The target was a tetratricopeptide repeat protein from an unclassified Mesorhizobium, possibly a single domain of it: MTIGDYDGAIADYDKAIGLSPGVAKMRVDRGIVWMAKGDAKRAPADFDMAIQIDRNSPGGYFGRGLVQARAGDHDGAIANFNHAIKLYPNYADAYTFRGRSWEAKGNHKRAEADRKRALSLGAN

The starting binder was a nanobody of 116 residues: QVQLVESGGGLVRTGGSLRLSCAASGSSLILYTVKWYRQAPGLQREWIATIGLDGSTKYASSVEGRFTGSRENEETVYLYLNNLEPEDTAVYYCEVTLYRLRRSYWGQGTQVTVSS

A model of the two together, with the target as the first chain:
């Protein structure tokens, strides 16, 4: 079975966005699919649009941070993950990926702290 | 379309080691939770390991202490098989699940054969 029926997922989100264009979450989710496809233009465009739709969208800042981390901009990524966490302090995934950016910068102590925080928030 | 490929299987003697790989050609696995399964002849597919988005790992009791999952780069997730026994003989599969979207994909499998 092939990984990434991204075109099917994109088509579904295109339809959902057409029906409800003011829902920031749908842009975030489509941006995640564009990230998985490796589309360096469409993913950040969707995350930026999510923030334009809802300036308090923790998912939009999280997604922008993902784009920056993949591009090697770990300082920018951490700043965006910080913003997502400020908006939603229990955002386990924002801690997870901020920790990965700290690890990439060689800050193992902060990386470990973020991993522990993420586990405490999403550990079942 | 991107293919999920397991590799690294082979024939090894009891006590030997192998490193399995789960990779998506031309794509990153950074946003995927990765699970490893195996299926021995005539048996049902058995979950053996989960490697989470944060790199955390969880193992079935049958393999804990002998198998280690690892995210060493963005494109490949590894499963290190140590102290292999004939009972570990199976086709090994990875399943990946895209973050938030609950879409799962399977590879074709890689054969591990452990001789006595």
């Amino acid at each position: 079975m092939t990984i990434g029926d991204y075109d099917g997922a994109i088509a579904d989100y295109d339809k959902a966005i057409g029906l409800s264009p003011g829902v920031a979450k749908m842009r975030v989710d489509r941006g995640i699919v564009w990230m998985a496809k490796g589309d360096a233009k469409r993913a950040p465009a969707d995350f930026d649009m999510a923030i334009q739709i809802d300036r308090n969208s923790p998912g939009g800042y999280f997604g922008r941070g993902l784009v920056q981390a993949r591009a090697g901009d770990h300082d920018g990524a951490i700043a965006n993950f910080n913003h997502a966490i400020k908006l939603y302090p229990n955002y386990a995934d924002a801690y997870t990926f901020r920790g990965r950016s700290w690890e990439a910068k060689g800050n193992h102590k902060r990386a470990e702290a973020d991993r522990k925080r993420a586990l405490s928030l999403g550990a079942n | 379309q991107v293919q999920l490929v397991e590799s690294g299987g082979g024939l090894v003697r009891t006590g030997g080691s192998l490193r399995l790989s789960c990779a998506a050609s031309g794509s990153s696995l950074i946003l995927y939770t990765v699970k490893w399964y195996r299926q021995a002849p005539g048996l049902q597919r058995e979950w053996i390991a989960t490697i989470g988005l944060d790199g955390s790992t969880k193992y079935a009791s049958s393999v804990e202490g002998r198998f280690t999952g690892s995210r060493e780069n963005e494109e490949t997730v590894y499963l290190y098989l140590n102290n292999l026994e004939p009972e570990d003989t199976a086709v090994y599969y990875c399943e990946v699940t895209l973050y938030r979207l609950r879409r799962s994909y399977w590879g074709q499998g890689t054969q591990v054969t452990v001789s006595s």

The site lay mostly on the target's helices. It included hydrophobic residues (Ile32, Val33, Met35, Ala36, Phe62, Leu66, Phe97), acidic ones (Asp12, Asp29, Asp93) and basic ones (Arg70, Arg100), along with the N-terminal stretch from Ile3 to Asp7 and the tail from Ala118 to Asn124. Residues are numbered sequentially along each chain, without an antibody numbering scheme.

All structures and changes in binding described here were computed, and none was checked by experiment. Each candidate was made from, and compared with, the best design up to that point, called the template. The first template was the starting nanobody, which could not be placed reliably on the target.

## Candidate 1: L53T

As a result of L53T, predicted affinity toward the target was lost. The mutation put a smaller, polar side chain in CDR2. Neither version had a reliable position on the target, so contacts could not explain the difference, and Leu53 was kept.

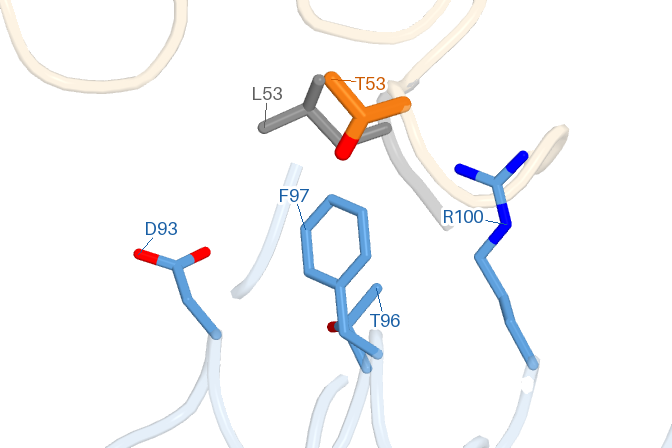
L53T near target Asp93, Thr96, Phe97 and Arg100, with the old side chain gray, the new one orange and target residues blue. Throughout, dashed lines are the polar contacts of just the one model drawn; the text counts only contacts that most of the models share.

## Candidate 2: R103N and Y105H

R103N with Y105H appeared detrimental to predicted binding. The pair removed a positive charge and shrank an aromatic ring in CDR3. The binder's placement remained uncertain, leaving no structural explanation, and neither mutation was retained.

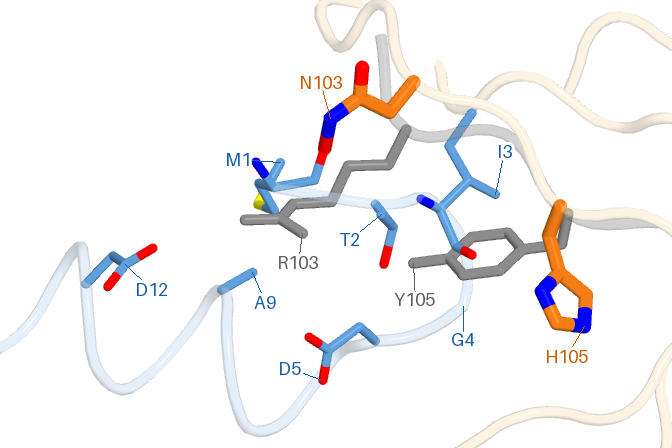
R103N and Y105H beside target Ile3, Gly4, Asp5, Ala9 and Asp12.

## Candidate 3: L31Y and D54N

Against the template, L31Y with D54N likely won on binding, by a wide predicted margin. A well-defined complex emerged. Binder Tyr31, in CDR1, lay against target Met35, Leu66 and Phe97, a hydrophobic surface suited to an aromatic ring. Binder Asn54, in CDR2, rested on target Thr96.

Asparagine is nearly the same shape as aspartate but uncharged, so it may have been easier to bury. This comparison could not divide the credit, and both mutations entered the template.

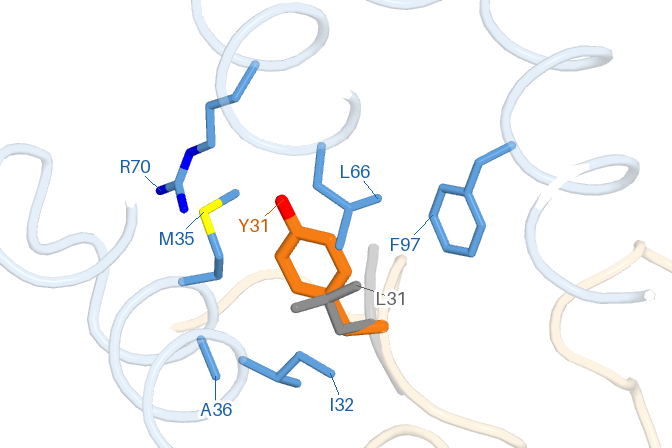
L31Y among target Met35, Ala36, Leu66, Arg70 and Phe97.

## Candidate 4: L101N and S104L

With L101N and S104L, both in CDR3, predicted binding went down sharply. Binder Leu101 had leaned on target Asp29, whereas Ser104 had no lasting contact. After the change, the complex could no longer be modelled with confidence. Losing a nonpolar side chain at the interface was a plausible cause, although a contribution from Leu104 could not be excluded. Both mutations were dropped.

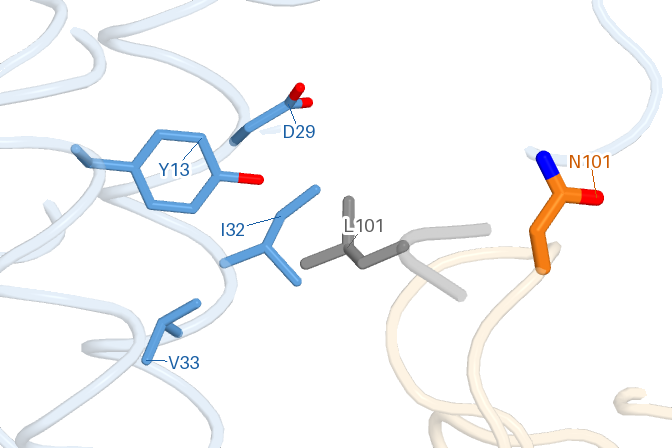
L101N, laid onto the earlier design's pose, near target Tyr13, Asp29, Ile32 and Val33.

## Candidate 5: L101I and R103K

As a result of L101I and R103K, the computed affinity fell. Binder Ile101 kept the leucine's contact with target Asp29 and also reached Tyr13 and Val33. Binder Arg103 had rested on target Ala9, but the lysine only grazed Ala9 and Asp5. Binder Val2 also moved from target Tyr6 to Ile3.

Arginine's broad, flat end may have fitted this surface better than lysine's, though the mutations were not tested separately. The template stayed as it was.

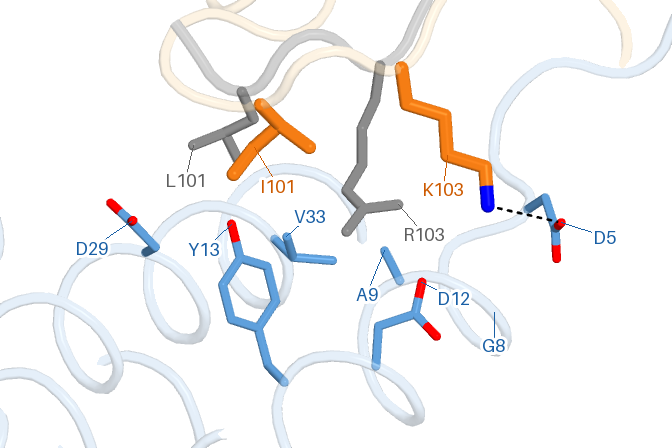
L101I and R103K with target Asp5, Ala9, Asp12, Tyr13, Asp29 and Val33.

## Candidate 6: Y99M and S104I

Y99M with S104I appeared beneficial to predicted binding. In CDR3, binder Tyr99 had contacted target Ile32, Phe62 and Asp93, with a hydrogen bond to the aspartate. Met99 gave up Asp93, kept Ile32 and Phe62, and reached Phe97. A flexible, nonpolar chain may have settled among these hydrophobic residues better than a rigid ring.

Binder Ile104, like the serine before it, made no steady contact, but it could have influenced the loop's shape. Both mutations were carried forward.

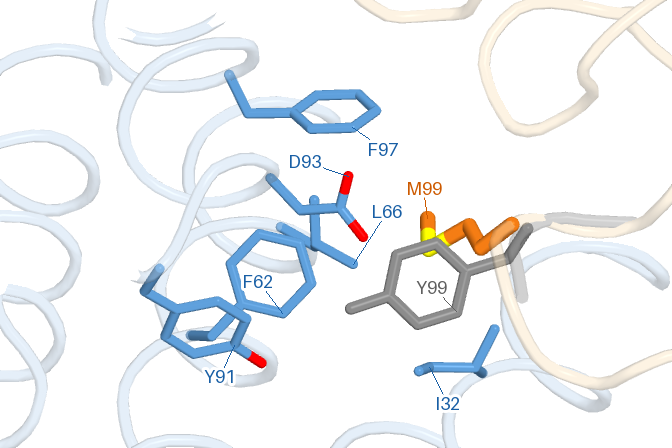
Y99M among target Ile32, Phe62, Leu66, Asp93 and Phe97.

## Candidate 7: L53R

Against the template, L53R likely won on binding in the prediction. Binder Leu53 had offered only a backbone hydrogen bond to target Arg100. Arg53 formed a salt bridge with target Asp93 and lay against Asn124, probably helped by its combination of reach and positive charge.

The surroundings adjusted too. Binder Ile30 traded its backbone bond to target Arg100 for packing against that residue and Phe97, and binder Gln1 bonded to target Asp7. Binder Arg71 no longer sat close to the like-charged target Arg100. Arg53 joined the template.

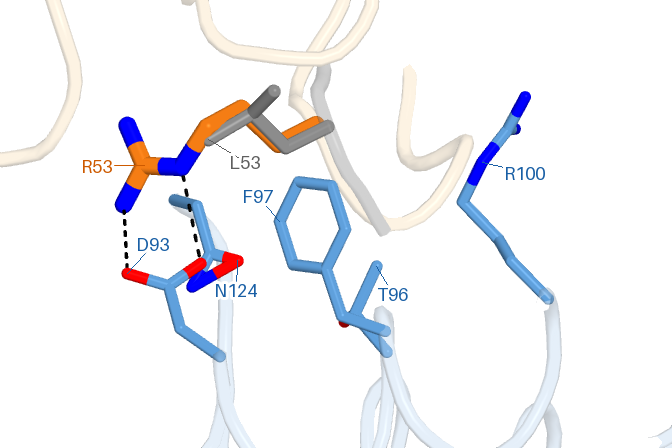
L53R with target Asp93, Thr96, Phe97, Arg100 and Asn124.

## Candidate 8: G52N and R100Y

With G52N and R100Y, predicted binding stayed about level. In CDR2, binder Gly52 had just brushed target Asn124, and the asparagine instead met Ala123. In CDR3, binder Arg100 had only skimmed target Asp93 and Asn124, while the tyrosine lay on Asp29 and Ile32 and hydrogen-bonded to Asp29.

These gains may have been offset at the target's tail, where binder Thr33 lost its packing against Asn124 and binder Asn54 its bond to the Ala118 backbone. Neither mutation was adopted.

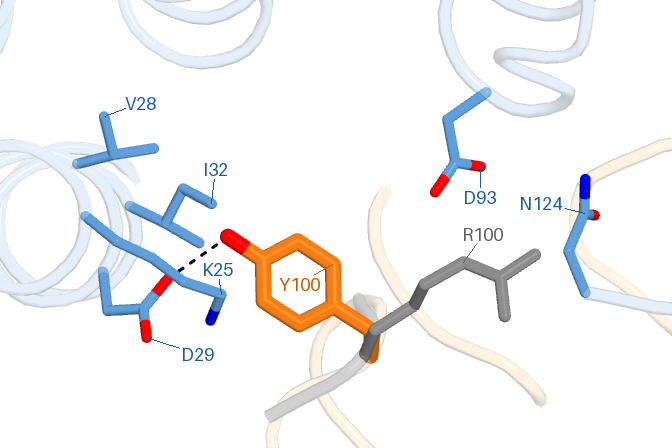
R100Y near target Lys25, Val28, Asp29, Ile32, Asp93 and Asn124.

## Candidate 9: I30M and R53K

As a result of I30M and R53K, much predicted affinity was lost. In CDR1, binder Met30 still touched target Phe97 but lacked the isoleucine's contact with target Arg100. Binder Lys53 preserved both the salt bridge to target Asp93 and the contact with Asn124.

Even so, the binder shifted. Its Ala24, Ser27 and Ser28 came against target Tyr6, while its hydrogen bonds from Tyr32 to target Tyr6, Gln1 to target Asp7 and Asn54 to target Gly122 disappeared. Either mutation could have been responsible, but keeping the salt bridge was not enough. The pair was discarded.

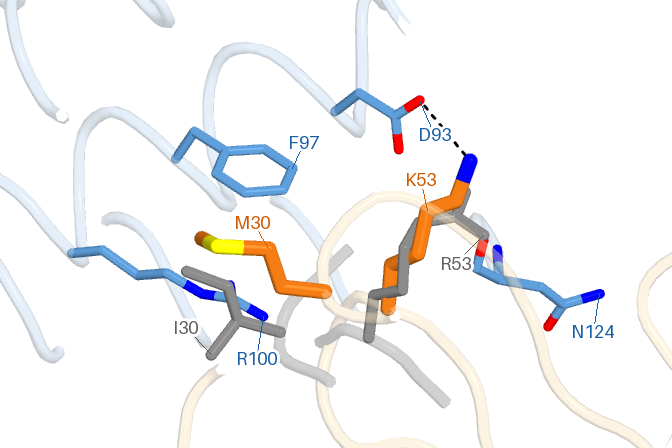
I30M and R53K beside target Asp93, Phe97, Arg100 and Asn124.

## Candidate 10: Y32F and R53Q

Y32F with R53Q appeared strongly detrimental to modelled binding. Without its hydroxyl, binder residue 32 in CDR1 could no longer hydrogen-bond to target Tyr6, and instead packed against Tyr6 and Ala36. Neutral Gln53 stayed on target Asn124 but lost the salt bridge to Asp93. The bridge from binder framework Glu74 to target Arg100 went as well. The loss of these polar interactions probably accounted for the drop, and the template was unchanged.

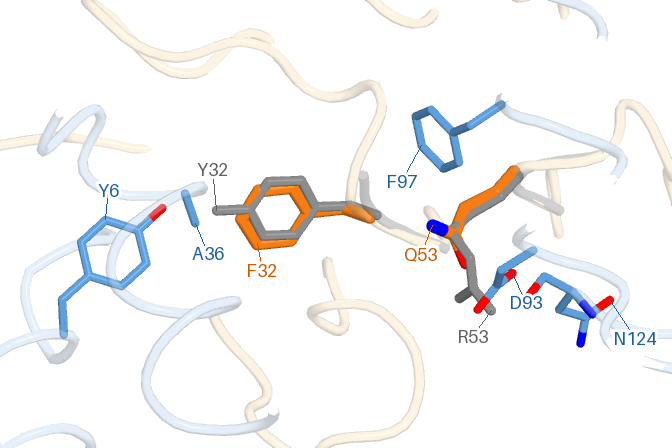
Y32F and R53Q with target Tyr6, Ala36, Asp93, Phe97 and Asn124.

## Candidate 11: Y31L

Against the template, the reversion Y31L likely tied on predicted binding. Binder Leu31 covered target Met35 and Phe97, as the tyrosine had, and also touched Leu66. Binder Met99 meanwhile slid from target Leu66 and Phe97 toward Asp93.

Either hydrophobic side chain therefore seemed adequate. This hinted that D54N had mattered more in candidate 3, although the template had changed since then. Tyr31 remained.

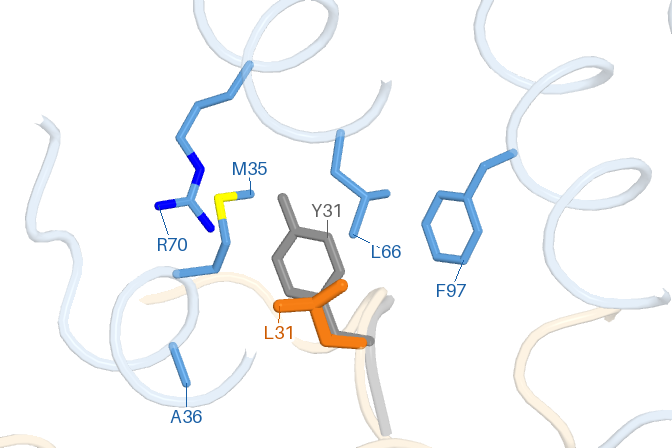
Y31L among target Met35, Ala36, Leu66, Arg70 and Phe97.

## Candidate 12: I30K and Y105R

With I30K and Y105R, predicted binding went down steeply. Binder Ile30 had sat against target Phe97 and Arg100, and binder Tyr105 had lain along the target from Ile3 to Tyr6. The variant had no dependable placement at all. Lys30 would have brought a positive charge beside target Arg100, and Arg105 replaced a broad aromatic surface, so either could have done the damage. Neither was kept.

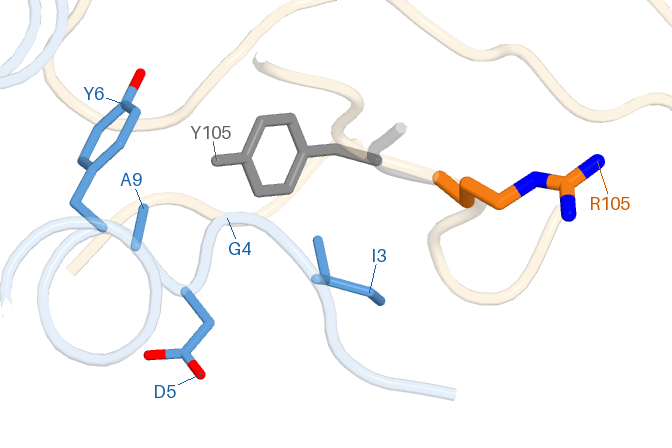
Y105R, laid onto the earlier design's pose, beside target Ile3, Gly4, Asp5, Tyr6 and Ala9.

## Candidate 13: R53L and M99Y

As a result of the reversions R53L and M99Y, computed affinity fell a long way. Binder Leu53 exchanged the salt bridge to target Asp93 for a backbone bond to target Arg100. Binder Ile30 lost its packing, and binder Arg71 again approached target Arg100.

Binder Tyr99 hydrogen-bonded to target Tyr91 and Asp93 but lacked the methionine's contacts with Leu66 and Phe97. The new bonds did not make up for the combined losses, and Arg53 and Met99 stayed.

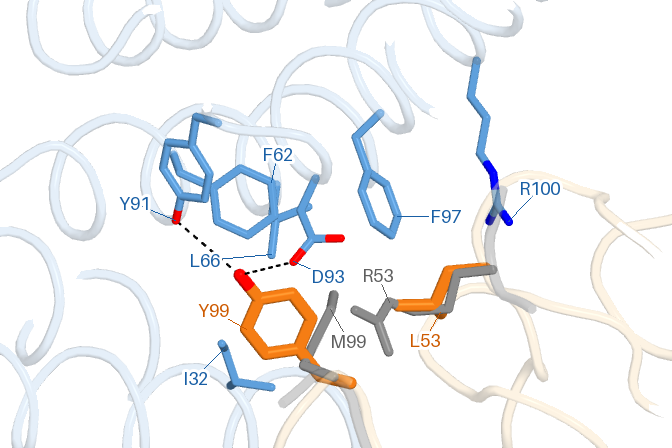
R53L and M99Y with target Phe62, Leu66, Tyr91, Asp93, Phe97 and Arg100.

## Candidate 14: Y32F and R53L

Y32F with R53L appeared detrimental to predicted binding. Binder Phe32 again replaced the hydrogen bond to target Tyr6 with packing against Tyr6 and Ala36. With Leu53, the Asp93 salt bridge on the target was gone, and binder Ile30 and Arg71 rearranged as in candidate 13.

The drop was milder than in candidate 10, suggesting that leucine was a better substitute at position 53 than glutamine. Since R53L alone undid an earlier gain, the cost of Y32F remained unclear. Both were set aside.

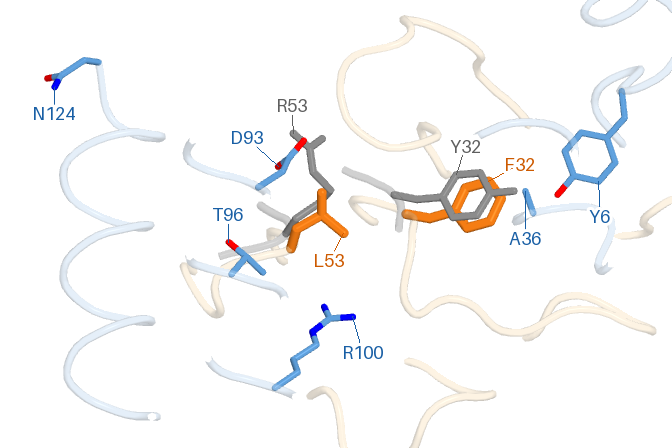
Y32F and R53L near target Tyr6, Ala36, Asp93, Arg100 and Asn124.

## Candidate 15: R53T

Against the template, R53T likely lost on binding, by a large predicted margin. The short threonine made only glancing contact with target Asp93 and Thr96, and kept neither the salt bridge nor the packing against Asn124. Binder Asn54 also lost its bonds to the backbone of target Ala118 and Gly122.

As a single mutation, this isolated the importance of Arg53, which seemed to help position its neighbor as well as pair with the aspartate. The arginine was retained.

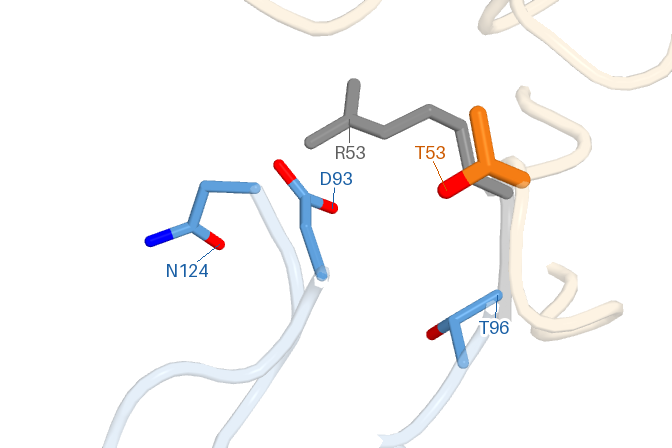
R53T beside target Asp93, Thr96 and Asn124.

## Candidate 16: I30A and R53I

With I30A and R53I, modelled binding went down markedly. Binder Ala30 lost the isoleucine's packing against target Phe97 and Arg100, making only a backbone bond to the latter. Binder Ile53 found target Thr96, Phe97 and Asn124 but could not pair with Asp93, and binder Asn54 again let go of the tail's backbone. Hydrophobic contact at position 53 apparently did not offset these losses, so the template stood.

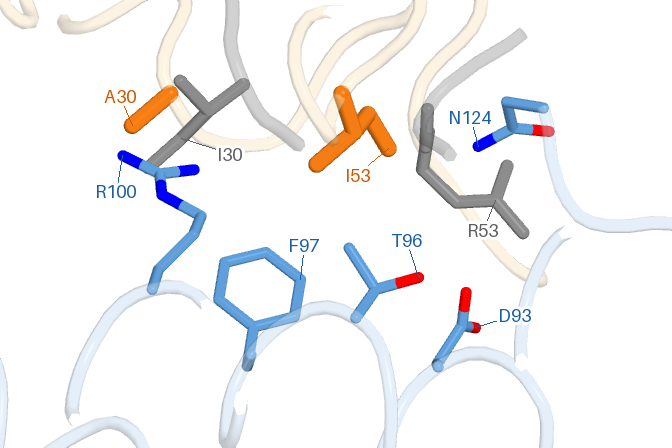
I30A and R53I with target Asp93, Thr96, Phe97, Arg100 and Asn124.

## Candidate 17: N54V

As a result of N54V, predicted affinity was neither appreciably gained nor lost. Binder Asn54 had bonded to the backbone of target Ala118 and Gly122 and touched Leu119 and Asn124. Valine gave up the bonds and nestled against target Thr96, Arg115, Leu119 and Ala123.

Packing could apparently stand in for hydrogen bonding here. The earlier value of D54N may therefore have lain in removing a negative charge. Asn54 stayed in the template.

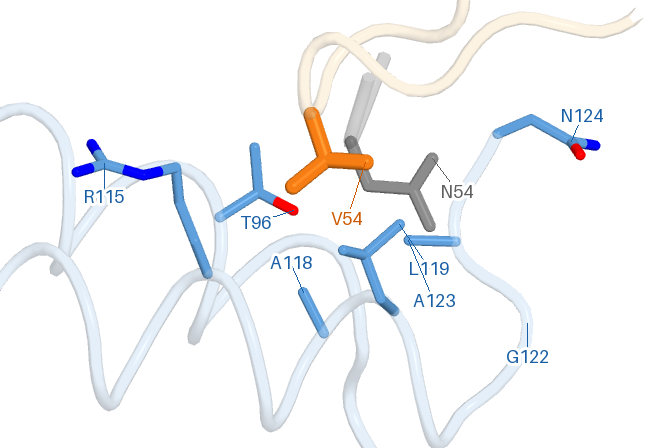
N54V among target Thr96, Arg115, Ala118, Leu119, Gly122, Ala123 and Asn124.

## Candidate 18: S27W and G52P

S27W with G52P appeared highly detrimental to predicted binding. In CDR1, binder Ser27 had hydrogen-bonded to the backbone of target Ala36, whereas the bulky tryptophan lay on target Tyr6. Binder Pro52 pressed more closely on target Asn124 than the glycine had, and binder Asn54 moved from target Ala118 and Gly122 to Arg115.

Proline may have distorted CDR2, or tryptophan may have crowded CDR1. A new salt bridge from binder Arg100 to target Asp29 did not compensate, and neither mutation was kept.

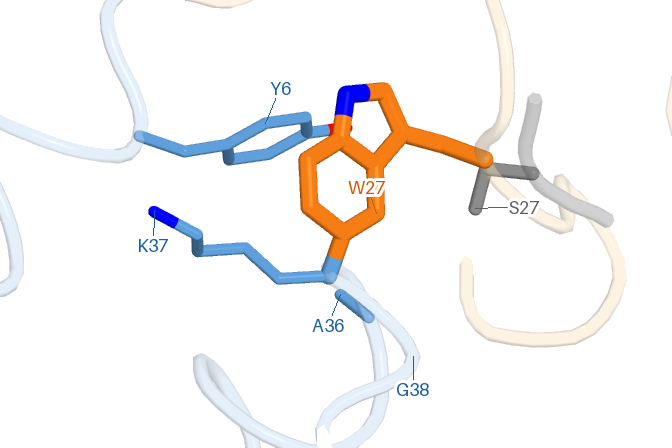
S27W near target Tyr6, Ala36, Lys37 and Gly38.

## Candidate 19: S27D and Y105T

Against the template, S27D with Y105T likely tied on predicted binding. Binder Asp27 replaced the serine's bond to target Ala36 with a salt bridge to target Arg70. Binder Thr105 lost the tyrosine's contacts with target Asp5 and Tyr6, but still touched Ile3 and Gly4 and bonded to the Gly4 backbone. Both changes may have been neutral, or a gain may have hidden a loss. The template was retained.

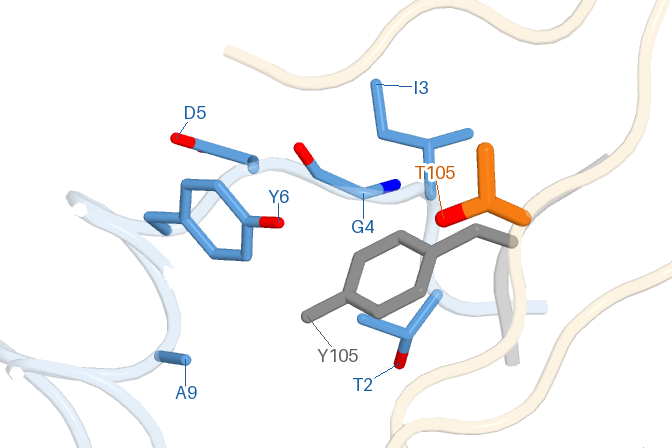
Y105T beside target Thr2, Ile3, Gly4, Asp5, Tyr6 and Ala9.

## The final design and the target's preferences

The best design overall was candidate 7, which carried L31Y, L53R, D54N, Y99M and S104I: QVQLVESGGGLVRTGGSLRLSCAASGSSLIYYTVKWYRQAPGLQREWIATIGRNGSTKYASSVEGRFTGSRENEETVYLYLNNLEPEDTAVYYCEVTLMRLRRIYWGQGTQVTVSS

It was predicted to bind far better than the starting nanobody, through a confidently modelled interface.

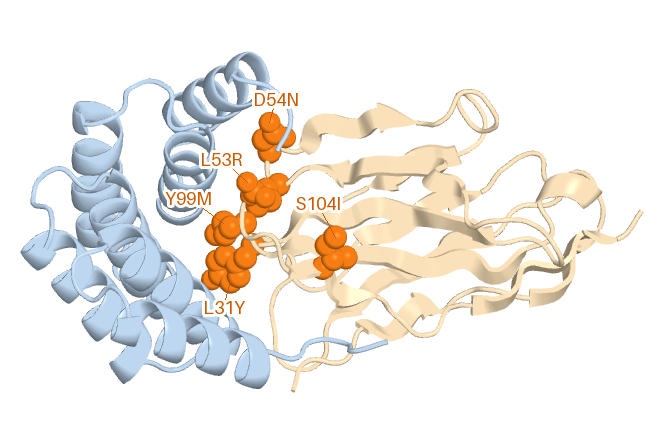
The final complex, with the target pale blue, the binder pale orange and side chains that differ from the start shown as orange spheres.

The predictions favored arginine at binder position 53, reaching target Asp93 and lying against Asn124. Every replacement fared worse, including lysine when paired with I30M. Next to it, position 54 accepted the small, uncharged asparagine or valine against the target's tail.

They also favored a hydrophobic center. Binder Ile30, Tyr31 or Leu31, Leu98, Met99 and Leu101 covered the surface formed by target Ile32, Val33, Met35, Ala36, Phe62, Leu66 and Phe97. Methionine seemed preferable to tyrosine at 99. Every candidate that changed Ile30 or Leu101 lost predicted binding, though always alongside another mutation.

Around that center, binder Arg103 paired with target Asp12, binder Glu74 with target Arg100, and binder Tyr32 with target Tyr6, while binder Val2 and Tyr105 held the target's N-terminal stretch. None of these was tested alone, and aspartate at 27 with threonine at 105 was tolerated.

The changes the predictions most clearly disfavored were short or neutral residues at binder position 53. More tentatively, they argued against a negative charge at 54, polar residues at 30 or 101, and tryptophan at 27 combined with proline at 52.